Biochemist: Our target is the TrbM protein from Gammaproteobacteria, perhaps just one domain of it, and this is its sequence: MKKTLLSTAFLCITASVSVPAQADNACKVVICLFGKMTGTSGGAGCHSAEKQFFSLNAFKKREHFNPAKTFALRQAFLGECIEADPATVSQVLSQFGRIRG
The binder is an antibody Fv, heavy chain followed by light chain, and it starts as: VH: DVQLQESGPSLVKPSQTLSLTCSVTGDRLKFSLYSWIRKFPGNRLEYMGYVLLDDFLNYNPSLKSRISITRDTSKNQYYLDLNSVTTEDTATYYCANMFKHYWGQGTLVTVSA VL: DIVLTQSPATLSVTPGNSVSLSCRASQSVRRSLHWYQQKSHESPRLLIKYASTRASGIPSRFRGRGRGTRFRLSINSVETEDFGMYFCQQSRNAPITFGGGTKLEIK

Here is the predicted structure of the unmutated complex.
Amino acid sequence: MKKTLLSTAFLCITASVSVPAQADNACKVVICLFGKMTGTSGGAGCHSAEKQFFSLNAFKKREHFNPAKTFALRQAFLGECIEADPATVSQVLSQFGRIRG
Amino acid sequence: DVQLQESGPSLVKPSQTLSLTCSVTGDRLKFSLYSWIRKFPGNRLEYMGYVLLDDFLNYNPSLKSRISITRDTSKNQYYLDLNSVTTEDTATYYCANMFKHYWGQGTLVTVSA
Amino acid sequence: DIVLTQSPATLSVTPGNSVSLSCRASQSVRRSLHWYQQKSHESPRLLIKYASTRASGIPSRFRGRGRGTRFRLSINSVETEDFGMYFCQQSRNAPITFGGGTKLEIK
């Protein structure tokens, strides 16, 4: 008799809710990923921003990676940068939004 | 409204350093990506380089030995220095935000003896 | 460097007619191809971003299409204010590069 229950739905949206730092942080991530999308390294200054973005991962039950929910988490995060062009954010998400970090 | 405005000399002698300033209003340098672009006689546009939020720089490889781009976020300005200029550096110089697609009006710099 | 080749170099048109401008990339830029207009004594103005998205305030007579290595800008029913230079620009690979331009002039 085996009652193994896999629970998932781990959200890493523990993002600091400190408004000014969070907005600055999201815009830094958008800019760094724009640079990455163009095939350039953002250097050390973009390392933490990329790491933060790719740390946003969502999982299904039984801890299977969920690309669709991962995309939604990352979309919500990048959307905090109100100054960013939505078309650019969409292109960044198209390339990086579903990749397990 | 975002405005970008170039300022600096319109005439520079060969072998000198070309120095330009871009003044930005209506946007903060800290949260965007700003670049220098030039247009040669004959309408060829050349991307020169940019500066990022954390002062990380990306230069066109063709210029990397001669170019320096710096910024002063307290003045909301960024700068171009191009060393050892020749007459082939004669162009209209633009500051631009290639991320948000804003351009300055441009400034013609002539390199002549 | 990714080379962008624009054709034709010059396009003469009577206002009211429609035109199509070509931009060809030396390697795939996916959809990271943008179109600018530059009139005499003005700075470049963004028309189309990411192949087909019109920038804010750009009239619907401007339309972009393409992906990969082949892109076109169409101007339906050209108006007198449309004359000037047109440039394509790619942002897929550093360094950012521009096409050589197409001059749109009155016939």
């Amino acid at each position: 008799m085996k009652k193994t229950l896999l629970s998932t739905a781990f959200l890493c949206i523990t993002a600091s809710v400190s408004v000014p730092a969070q907005a600055d942080n999201a815009c830094k991530v958008v800019i760094c990923l724009f640079g990455k999308m163009t095939g350039t390294s953002g250097g050390a200054g973009c390392h933490s921003a990329e790491k933060q973005f790719f740390s946003l991962n969502a999982f299904k039950k039984r801890e299977h990676f969920n690309p669709a929910k991962t995309f939604a988490l990352r979309q919500a995060f990048l959307g905090e940068c109100i100054e960013a062009d939505p078309a650019t954010v969409s292109q960044v998400l198209s390339q990086f939004g579903r990749i397990r970090g | 409204d975002v405005q970008l405005q170039e300022s600096g000399p319109s005439l520079v002698k060969p072998s000198q350093t070309l120095s330009l300033t871009c003044s930005v209003t209506g946007d903060r340098l800290k949260f965007s990506l700003y670049s220098w672009i030039r247009k040669f006689p004959g309408n060829r546009l050349e991307y020169m380089g940019y500066v990022l939020l954390d002062d990380f720089l990306n230069y066109n490889p063709s210029l990397k030995s001669r170019i320096s781009i710096t910024r002063d976020t307290s003045k909301n300005q960024y700068y171009l220095d191009l060393n050892s200029v020749t007459t082939e550096d004669t162009a209209t110089y633009y500051c631009a935000n290639m991320f948000k697609h804003y351009w300055g009006q441009g400034t013609l710099v002539t390199v002549s003896a | 460097d990714i080379v962008l080749t624009q054709s034709p170099a010059t396009l003469s048109v009577t206002p009211g007619n429609s035109v199509s401008l070509s931009c060809r990339a030396s390697q795939s830029v996916r959809r990271s191809l943008h179109w600018y207009q530059q009139k005499s004594h003005e700075s470049p103005r963004l028309l189309i971003k990411y192949a087909s998205t019109r920038a804010s305030g750009i009239p619907s007579r401007f339309r972009g299409r393409g992906r990969g290595t082949r892109f076109r800008l169409s101007i339906n029913s050209v108006e007198t204010e449309d004359f000037g230079m047109y440039f394509c620009q790619q942002s897929r690979n550093a360094p950012i590069t521009f096409g050589g331009g197409t001059k749109l002039e009155i016939k």
Where does it sit, and how do we know?

Structural biologist: It sits on a largely helical surface. Target Phe34 and Ile31 give it a greasy centre, Asp24, Glu83 and Asp85 supply negative charge, and a loop runs through Thr40, Ser41 and Gly42. Ala87, Thr88 and Gln91 lie on the light chain's side. Both the structures and the verdicts on binding are computed, not measured, so whether any of these antibodies really binds is unknown. Residues are numbered straight along each chain, not by an antibody scheme.

Biochemist: The first mutant has two heavy-chain swaps: serine 32 to aspartate in CDR-H1 and phenylalanine 99 to arginine in CDR-H3. Ser32 only grazes target Ile31, while Phe99 rests on target Val30, Ile31, Phe34, Ala84 and Thr88. What follows?

Structural biologist: A large predicted loss, so the starting design remains the running best. The model settles on no trustworthy arrangement, so new contacts can't be read. A likely factor is arginine's charge, which suits that greasy patch poorly.

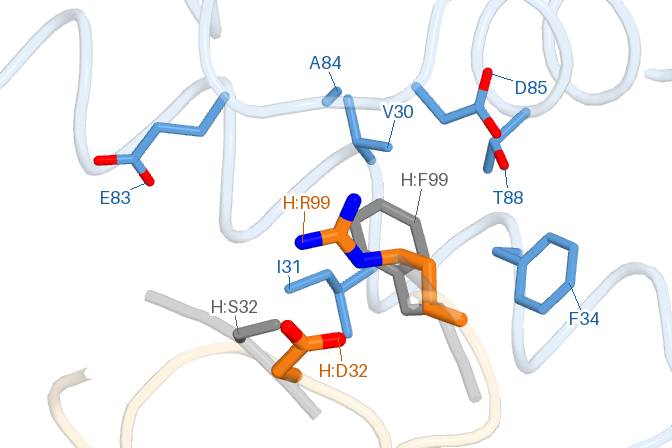
Heavy phenylalanine 99 to arginine and serine 32 to aspartate, old side chains gray and new ones orange, with target residues including Ile31, Phe34 and Thr88 in blue. In every panel, a dashed line is a polar contact in that particular model; the text counts only contacts that most of the models share.

Biochemist: Next, heavy serine 32 to tyrosine, together with heavy leucine 53 to tyrosine in CDR-H2. Leu53 lies against target Lys28, and Ser32 again has only its light touch on Ile31.

Structural biologist: Predicted affinity falls sharply, and the mutant is dropped. Its pose is too uncertain to show what either tyrosine touches, so the cause stays open.

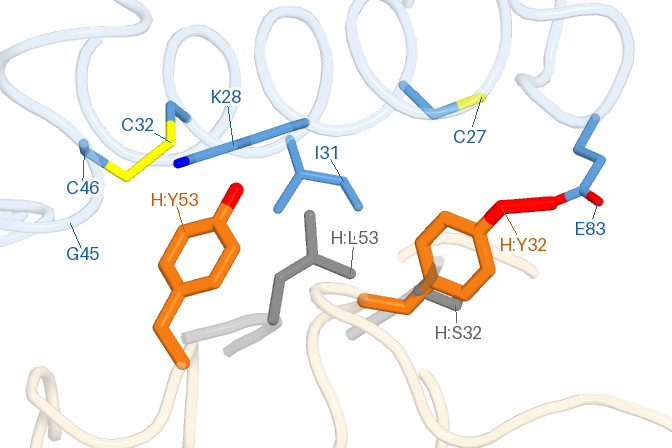
Heavy leucine 53 to tyrosine and serine 32 to tyrosine, with target residues including Lys28, Ile31 and Cys46.

Biochemist: Now three swaps: heavy phenylalanine 31 to lysine in CDR-H1, heavy asparagine 58 to histidine in CDR-H2, and light tyrosine 50 to isoleucine in CDR-L2. Phe31 rests on target Asp24, and Asn58 brushes Thr40. Light Tyr50 covers Ala87, Thr88 and Gln91 and hydrogen-bonds to Thr88.

Structural biologist: Another large predicted loss; the running best is unchanged. Again there is no reliable pose. Isoleucine's side chain can't form a hydrogen bond, so the link to Thr88 would probably go, but three swaps at once leave the blame unassigned.

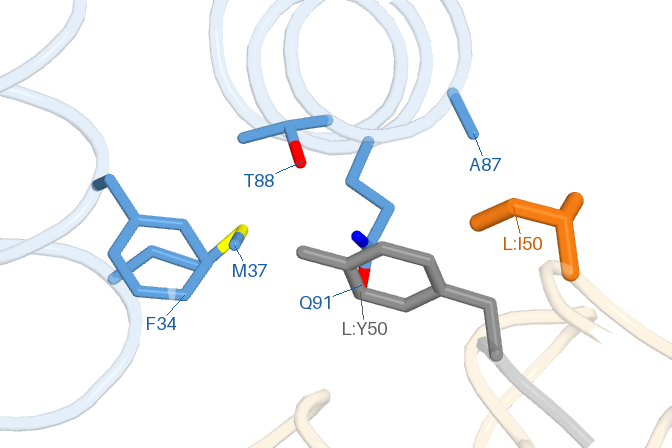
Light tyrosine 50 to isoleucine, with target residues including Ala87, Thr88 and Gln91.

Biochemist: Two light-chain swaps in CDR-L3 come next: asparagine 93 to lysine and isoleucine 96 to phenylalanine. Asn93 skims target Thr38, and Ile96 has no lasting contact with the target.

Structural biologist: This one brings a predicted gain, and both swaps carry forward in a new running best. Phe96 now rests on target Phe34 and Thr38, whereas Lys93 still just skims Thr38. The larger aromatic side chain plausibly helps, though the two swaps aren't separated.

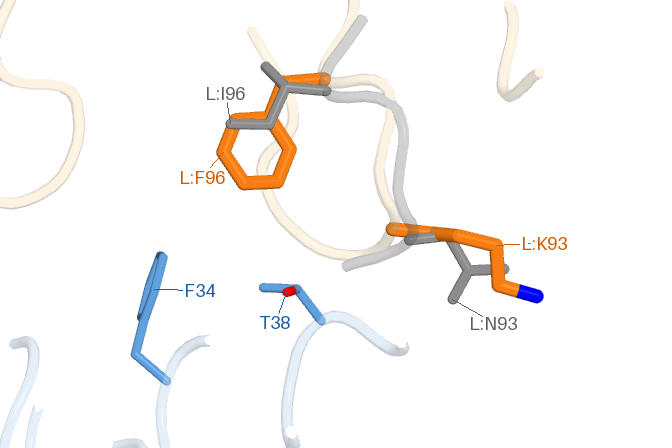
Light isoleucine 96 to phenylalanine and asparagine 93 to lysine, with target Phe34 and Thr38.

Biochemist: On that background, heavy serine 32 becomes phenylalanine and light lysine 49 becomes phenylalanine. Lys49 is a framework residue that lies along target Asp85 and Ala87 and forms a salt bridge with Asp85. Ser32 still merely grazes Ile31.

Structural biologist: Predicted affinity drops by a wide margin, so neither swap is kept. The arrangement can't be trusted in detail. Phenylalanine has no charge to pair with Asp85, which probably counts against it.

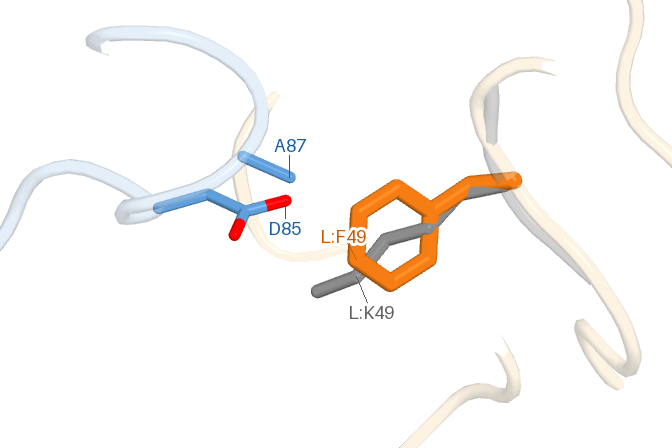
Light lysine 49 to phenylalanine, laid onto the earlier design's pose, with target Asp85 and Ala87.

Biochemist: Three heavy-chain swaps now: arginine 28 to glutamine and serine 32 to threonine in CDR-H1, and tyrosine 50 to lysine in CDR-H2. Arg28 forms salt bridges with target Asp24 and Glu83, Ser32 has its usual slight contact with Ile31, and Tyr50 hydrogen-bonds to Thr40.

Structural biologist: The result is a heavy predicted loss, and the running best stands. No dependable pose emerges. Neutral glutamine can't replace arginine's salt bridges, a plausible part of the problem, but the three swaps can't be untangled.

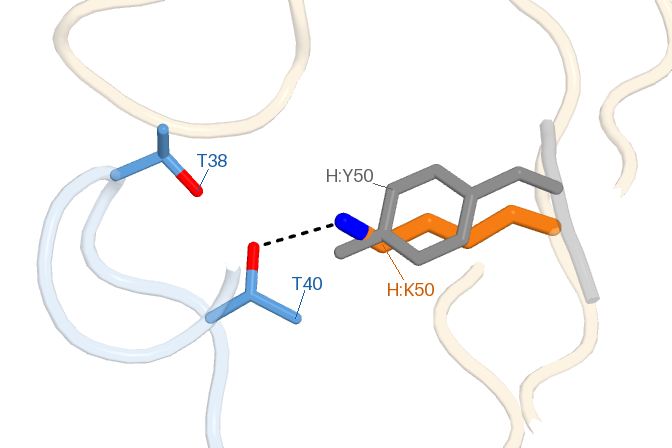
Heavy tyrosine 50 to lysine, with target Thr38 and Thr40.

Biochemist: Here heavy phenylalanine 31 goes to tryptophan and light tyrosine 50 to aspartate. In the running best, Phe31 covers target Asp24, Cys27 and Lys28. Light Tyr50 keeps its contacts with Ala87, Thr88 and Gln91 and its hydrogen bond to Thr88.

Structural biologist: Predicted affinity falls steeply; the mutant is set aside. Trp31 keeps all three neighbours and adds a hydrogen bond to Asp24. Light Asp50 retains only a hydrogen bond, now to Gln91, and light Lys49 no longer lies against Asp85 or Ala87. The lost aromatic surface at light 50 may matter most, but that is an inference.

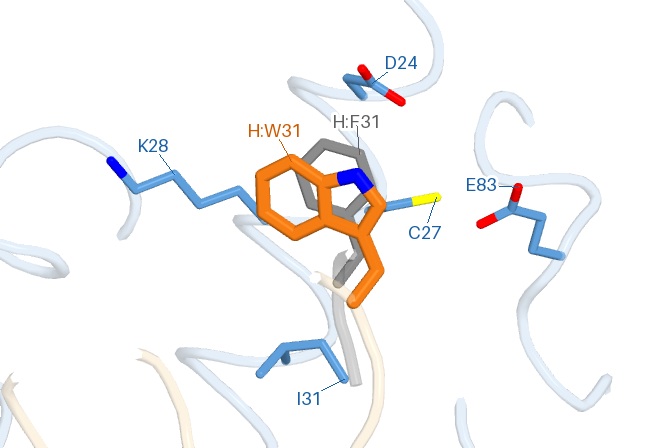
Heavy phenylalanine 31 to tryptophan, with target residues including Asp24, Cys27 and Lys28.

Biochemist: Two light-chain swaps: arginine 31 to tyrosine in CDR-L1 and lysine 49 to alanine. Arg31 just reaches target Gln91, and Lys49 has its salt bridge to Asp85 and its contact with Ala87.

Structural biologist: There is a predicted loss, plain rather than large, and nothing is carried forward. Tyr31 touches Gln91 as lightly as arginine did. Ala49 only brushes Ala87, and the small neutral side chain can't hold the salt bridge, which probably hurts.

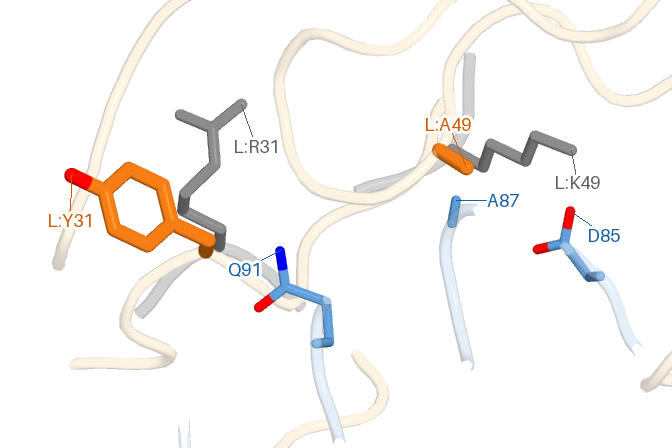
Light lysine 49 to alanine and arginine 31 to tyrosine, with target Asp85, Ala87 and Gln91.

Biochemist: Now tyrosine goes in twice: heavy phenylalanine 31 to tyrosine and light lysine 49 to tyrosine. The old contacts are Asp24, Cys27 and Lys28 for Phe31, and Asp85 and Ala87 for Lys49.

Structural biologist: Predicted affinity is much lower, and the running best holds. Heavy Tyr31 keeps Asp24 and Cys27 but loses Lys28. Light Tyr49 rests on Ala87 without the charge pairing to Asp85, a likely weakness. Light Tyr50 also loses Ala87 and its hydrogen bond to Thr88.

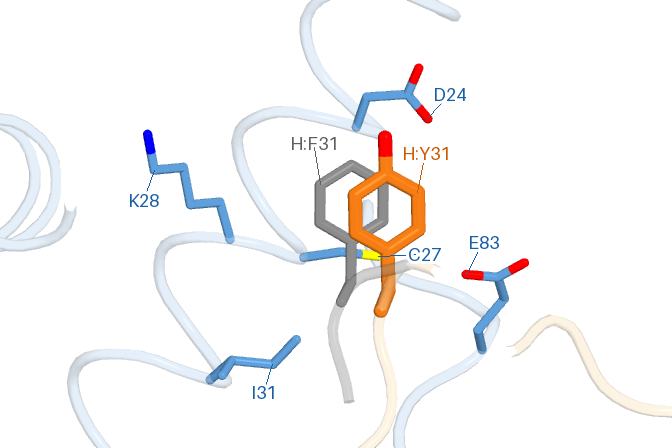
Heavy phenylalanine 31 to tyrosine, with target residues including Asp24, Cys27 and Lys28.

Biochemist: Back to CDR-H3, with heavy phenylalanine 99 to alanine and lysine 100 to asparagine. Phe99 spans target Val30, Ile31, Phe34, Ala84 and Thr88. Lys100 lies along Glu83 and hydrogen-bonds to its backbone.

Structural biologist: It's a large predicted loss, and both swaps are discarded. Ala99 merely brushes Asp85 and Thr88, and Asn100 has only slight contacts around Glu83. Heavy Arg28 also loses its salt bridge with Asp24. Alanine is probably too small to cover the greasy patch, though the asparagine may share the blame.

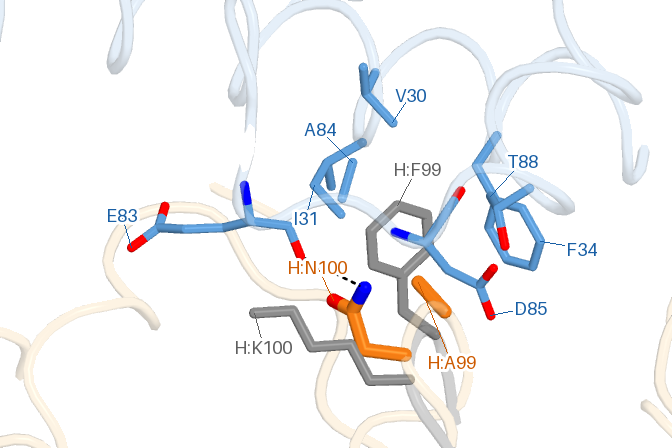
Heavy phenylalanine 99 to alanine and lysine 100 to asparagine, with target residues including Phe34, Glu83 and Thr88.

Biochemist: What about heavy tyrosine 34 to tryptophan in CDR-H1 with light serine 91 to threonine in CDR-L3? Tyr34 has no lasting target contact, and Ser91 just meets Thr38.

Structural biologist: Predicted affinity is essentially unchanged, so the running best stays as it is. Trp34 makes no steady contact either, and Thr91 grazes Phe34 as well as Thr38. Nearby, heavy Arg28 loses its salt bridges to Asp24 and Glu83 while heavy Lys30 gains one to Glu83. These shifts may roughly offset each other.

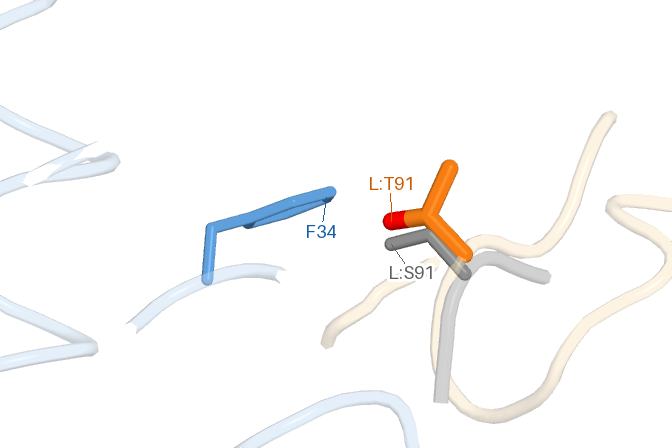
Light serine 91 to threonine, with target Phe34.

Biochemist: Three heavy-chain swaps: leucine 52 to isoleucine and leucine 53 to phenylalanine in CDR-H2, plus phenylalanine 99 to leucine in CDR-H3. Leu52 rests on target Ile31, and Leu53 has no steady contact in the running best. Phe99 still has its five neighbours.

Structural biologist: A predicted gain, and all three swaps enter the new running best. Ile52 stays on Ile31, and Phe53 now meets Gly45 and Cys46. Leu99 keeps Phe34 and Thr88 but loses the other three. Heavy Phe31 and Phe56 both gain Ile31. The larger side chain at 53 may outweigh the reduced contact at 99, but no mutant tests them apart.

Biochemist: With those in place, heavy phenylalanine 31 goes to glutamate and light serine 91 to valine. Phe31 now covers target Asp24, Cys27, Lys28 and Ile31; Ser91 lightly touches Phe34 and Thr38.

Structural biologist: Predicted affinity falls a long way, and the mutant is rejected. Glu31 scarcely meets Ile31, and Val91 only skims Thr38. Heavy Lys30 loses its salt bridge with Asp24, although heavy Phe53 gains Lys28 and Cys32. A negative side chain near Asp24 is probably unwelcome.

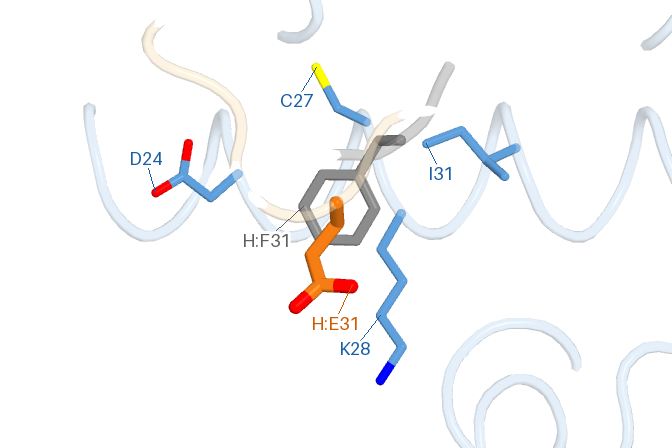
Heavy phenylalanine 31 to glutamate, with target Asp24, Cys27, Lys28 and Ile31.

Biochemist: Then heavy leucine 33 to arginine in CDR-H1, with light arginine 30 to tyrosine and light serine 32 to aspartate in CDR-L1. Leu33 rests on target Phe34, light Arg30 hydrogen-bonds to Gln95, and light Ser32 brushes Gln91.

Structural biologist: A severe predicted loss, with no swap kept. The modelled arrangement is too unsure to read. Charged arginine is likely a poor match for greasy Phe34, but the light-chain swaps could contribute too.

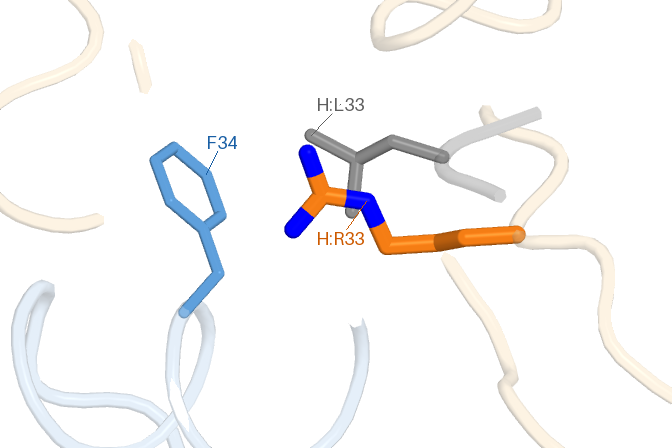
Heavy leucine 33 to arginine, with target Phe34.

Biochemist: Next, heavy arginine 28 to leucine and light lysine 93 to threonine. Arg28 has its salt bridges to Asp24 and Glu83, while Lys93 lightly touches Thr38.

Structural biologist: Predicted affinity plunges, leaving the running best in place. Leu28 has no steady contact, and Thr93 touches Thr38 as lightly as lysine did. Heavy Phe53 trades Gly45 for Lys28 and Cys32, and heavy Phe56 loses Ile31. Leucine's lack of charge to pair with the two acids is the likeliest reason.

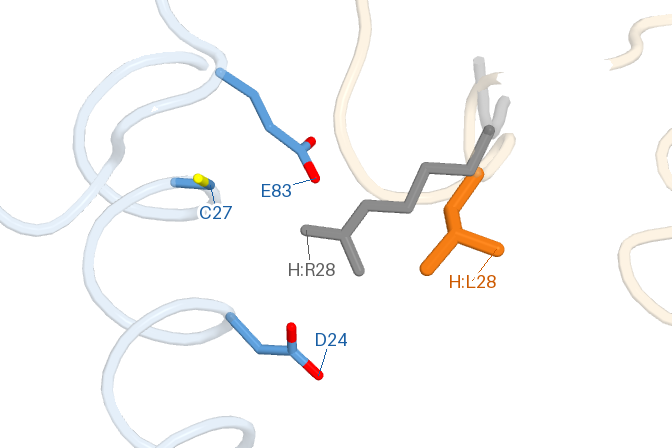
Heavy arginine 28 to leucine, with target Asp24, Cys27 and Glu83.

Biochemist: Two light-chain swaps: lysine 49 to arginine and arginine 92 to asparagine in CDR-L3. Lys49 pairs with target Asp85 and lies against Ala87, and Arg92's side chain hydrogen-bonds to the backbone of Met37.

Structural biologist: Here comes a predicted gain, and both swaps carry forward into the running best. Arg49 keeps the salt bridge to Asp85 but not the contact with Ala87. Asn92 only grazes Met37 and Thr38, and heavy Phe53 adds Lys28. Arginine preserves the positive charge, but the contacts don't clearly explain the improvement.

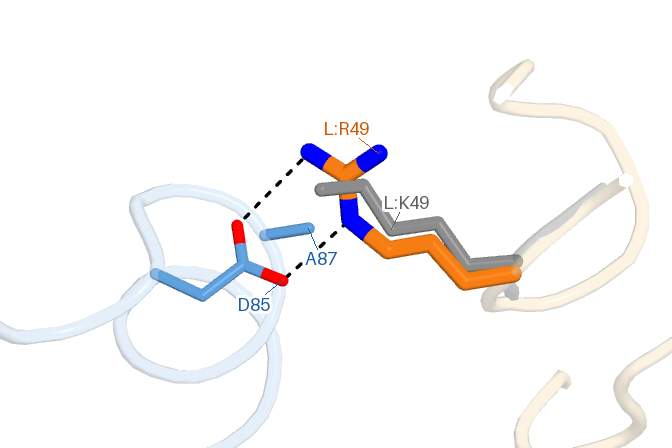
Light lysine 49 to arginine, with target Asp85 and Ala87.

Biochemist: Now heavy phenylalanine 31 to leucine, and light arginine 49 back to lysine. Phe31 covers Asp24, Cys27, Lys28 and Ile31; Arg49 pairs with Asp85.

Structural biologist: A predicted loss, though not among the large ones, and the running best remains. Leu31 keeps only Asp24, while Lys49 holds its salt bridge and regains Ala87. Heavy Lys30 loses its salt bridge with Asp24. Leucine is smaller and has no aromatic ring, so it probably covers too little.

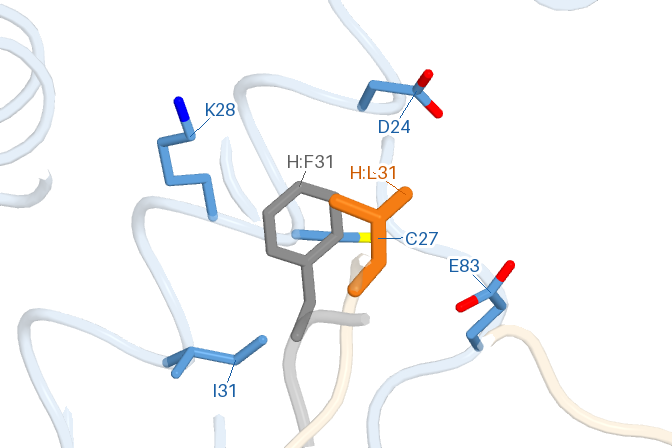
Heavy phenylalanine 31 to leucine, with target residues including Asp24, Cys27, Lys28 and Ile31.

Biochemist: And heavy leucine 33 to aspartate with heavy phenylalanine 56 to tryptophan in CDR-H2? Leu33 rests on Phe34, and Phe56 on Cys32, Gly35, Ser41, Gly42 and Cys46.

Structural biologist: A large predicted loss; neither swap is kept. Asp33 loses Phe34 and just grazes Ile31. Trp56 holds Ser41, Gly42 and Cys46 and adds Gly43, but gives up Cys32 and Gly35. Heavy Tyr50 gains a hydrogen bond to Thr38, while heavy Asn58 loses its contact with Thr40. An acid facing greasy Phe34 is the likelier fault.

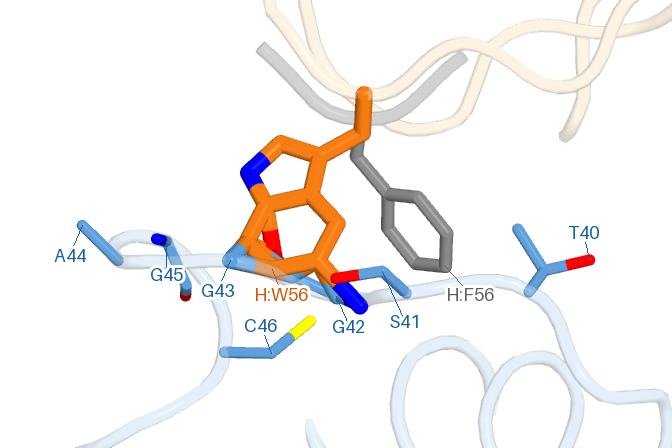
Heavy phenylalanine 56 to tryptophan, with target residues including Ser41, Gly42, Gly43 and Cys46.

Biochemist: So which design is the overall best?

Structural biologist: The running best that carries heavy Ile52, Phe53 and Leu99 with light Arg49, Asn92, Lys93 and Phe96. Against the start it shows a large predicted gain, and its modelled interface is confident. Its sequence is: VH: DVQLQESGPSLVKPSQTLSLTCSVTGDRLKFSLYSWIRKFPGNRLEYMGYVIFDDFLNYNPSLKSRISITRDTSKNQYYLDLNSVTTEDTATYYCANMLKHYWGQGTLVTVSA VL: DIVLTQSPATLSVTPGNSVSLSCRASQSVRRSLHWYQQKSHESPRLLIRYASTRASGIPSRFRGRGRGTRFRLSINSVETEDFGMYFCQQSNKAPFTFGGGTKLEIK

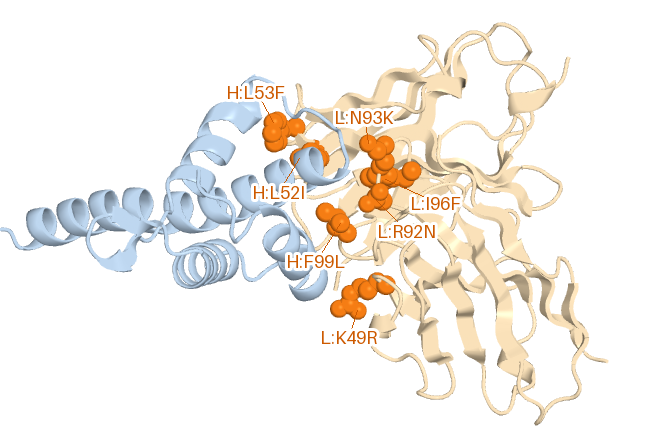
The whole final complex, target pale blue and binder pale orange, with side chains that differ from the start as orange spheres.

Biochemist: What does this target want from a binder?

Structural biologist: The predictions favor greasy side chains over the centre. Heavy Leu33 faces Phe34, and both charged replacements there come with large predicted losses. Heavy 99 favors a mid-sized or large greasy residue: phenylalanine and leucine both appear in running bests, while arginine and alanine fare badly. Phenylalanine is favored at heavy 53 and light 96, though each arrived with other swaps.

Biochemist: And heavy 31?

Structural biologist: Phenylalanine. Lysine, tryptophan, tyrosine, glutamate and leucine all coincide with predicted losses, but always beside another swap, so the preference is suggestive.

Biochemist: Where does charge belong?

Structural biologist: Opposite the acids. Heavy Arg28 pairs with Asp24 and Glu83, heavy Lys30 with Asp24, heavy Lys100 with Glu83, and light Arg49 with Asp85. Light 49 favors a positive residue, with arginine perhaps ahead of lysine; neutral replacements there accompany losses. Heavy Asp27 sits near Glu83 with like charge, a possible weak spot that no mutant tests.

Biochemist: What else should be left alone?

Structural biologist: Light Tyr50, which covers Ala87, Thr88 and Gln91 and bonds to Thr88; isoleucine and aspartate both come with large losses. Heavy Ser32 also looks best unchanged, since aspartate, tyrosine, phenylalanine and threonine all appear in losing mutants, though never alone. In short, the predictions favor greasy cover over Ile31 and Phe34 and positive charge facing the acids, and they disfavor charge in the greasy centre or neutral residues where a salt bridge belongs.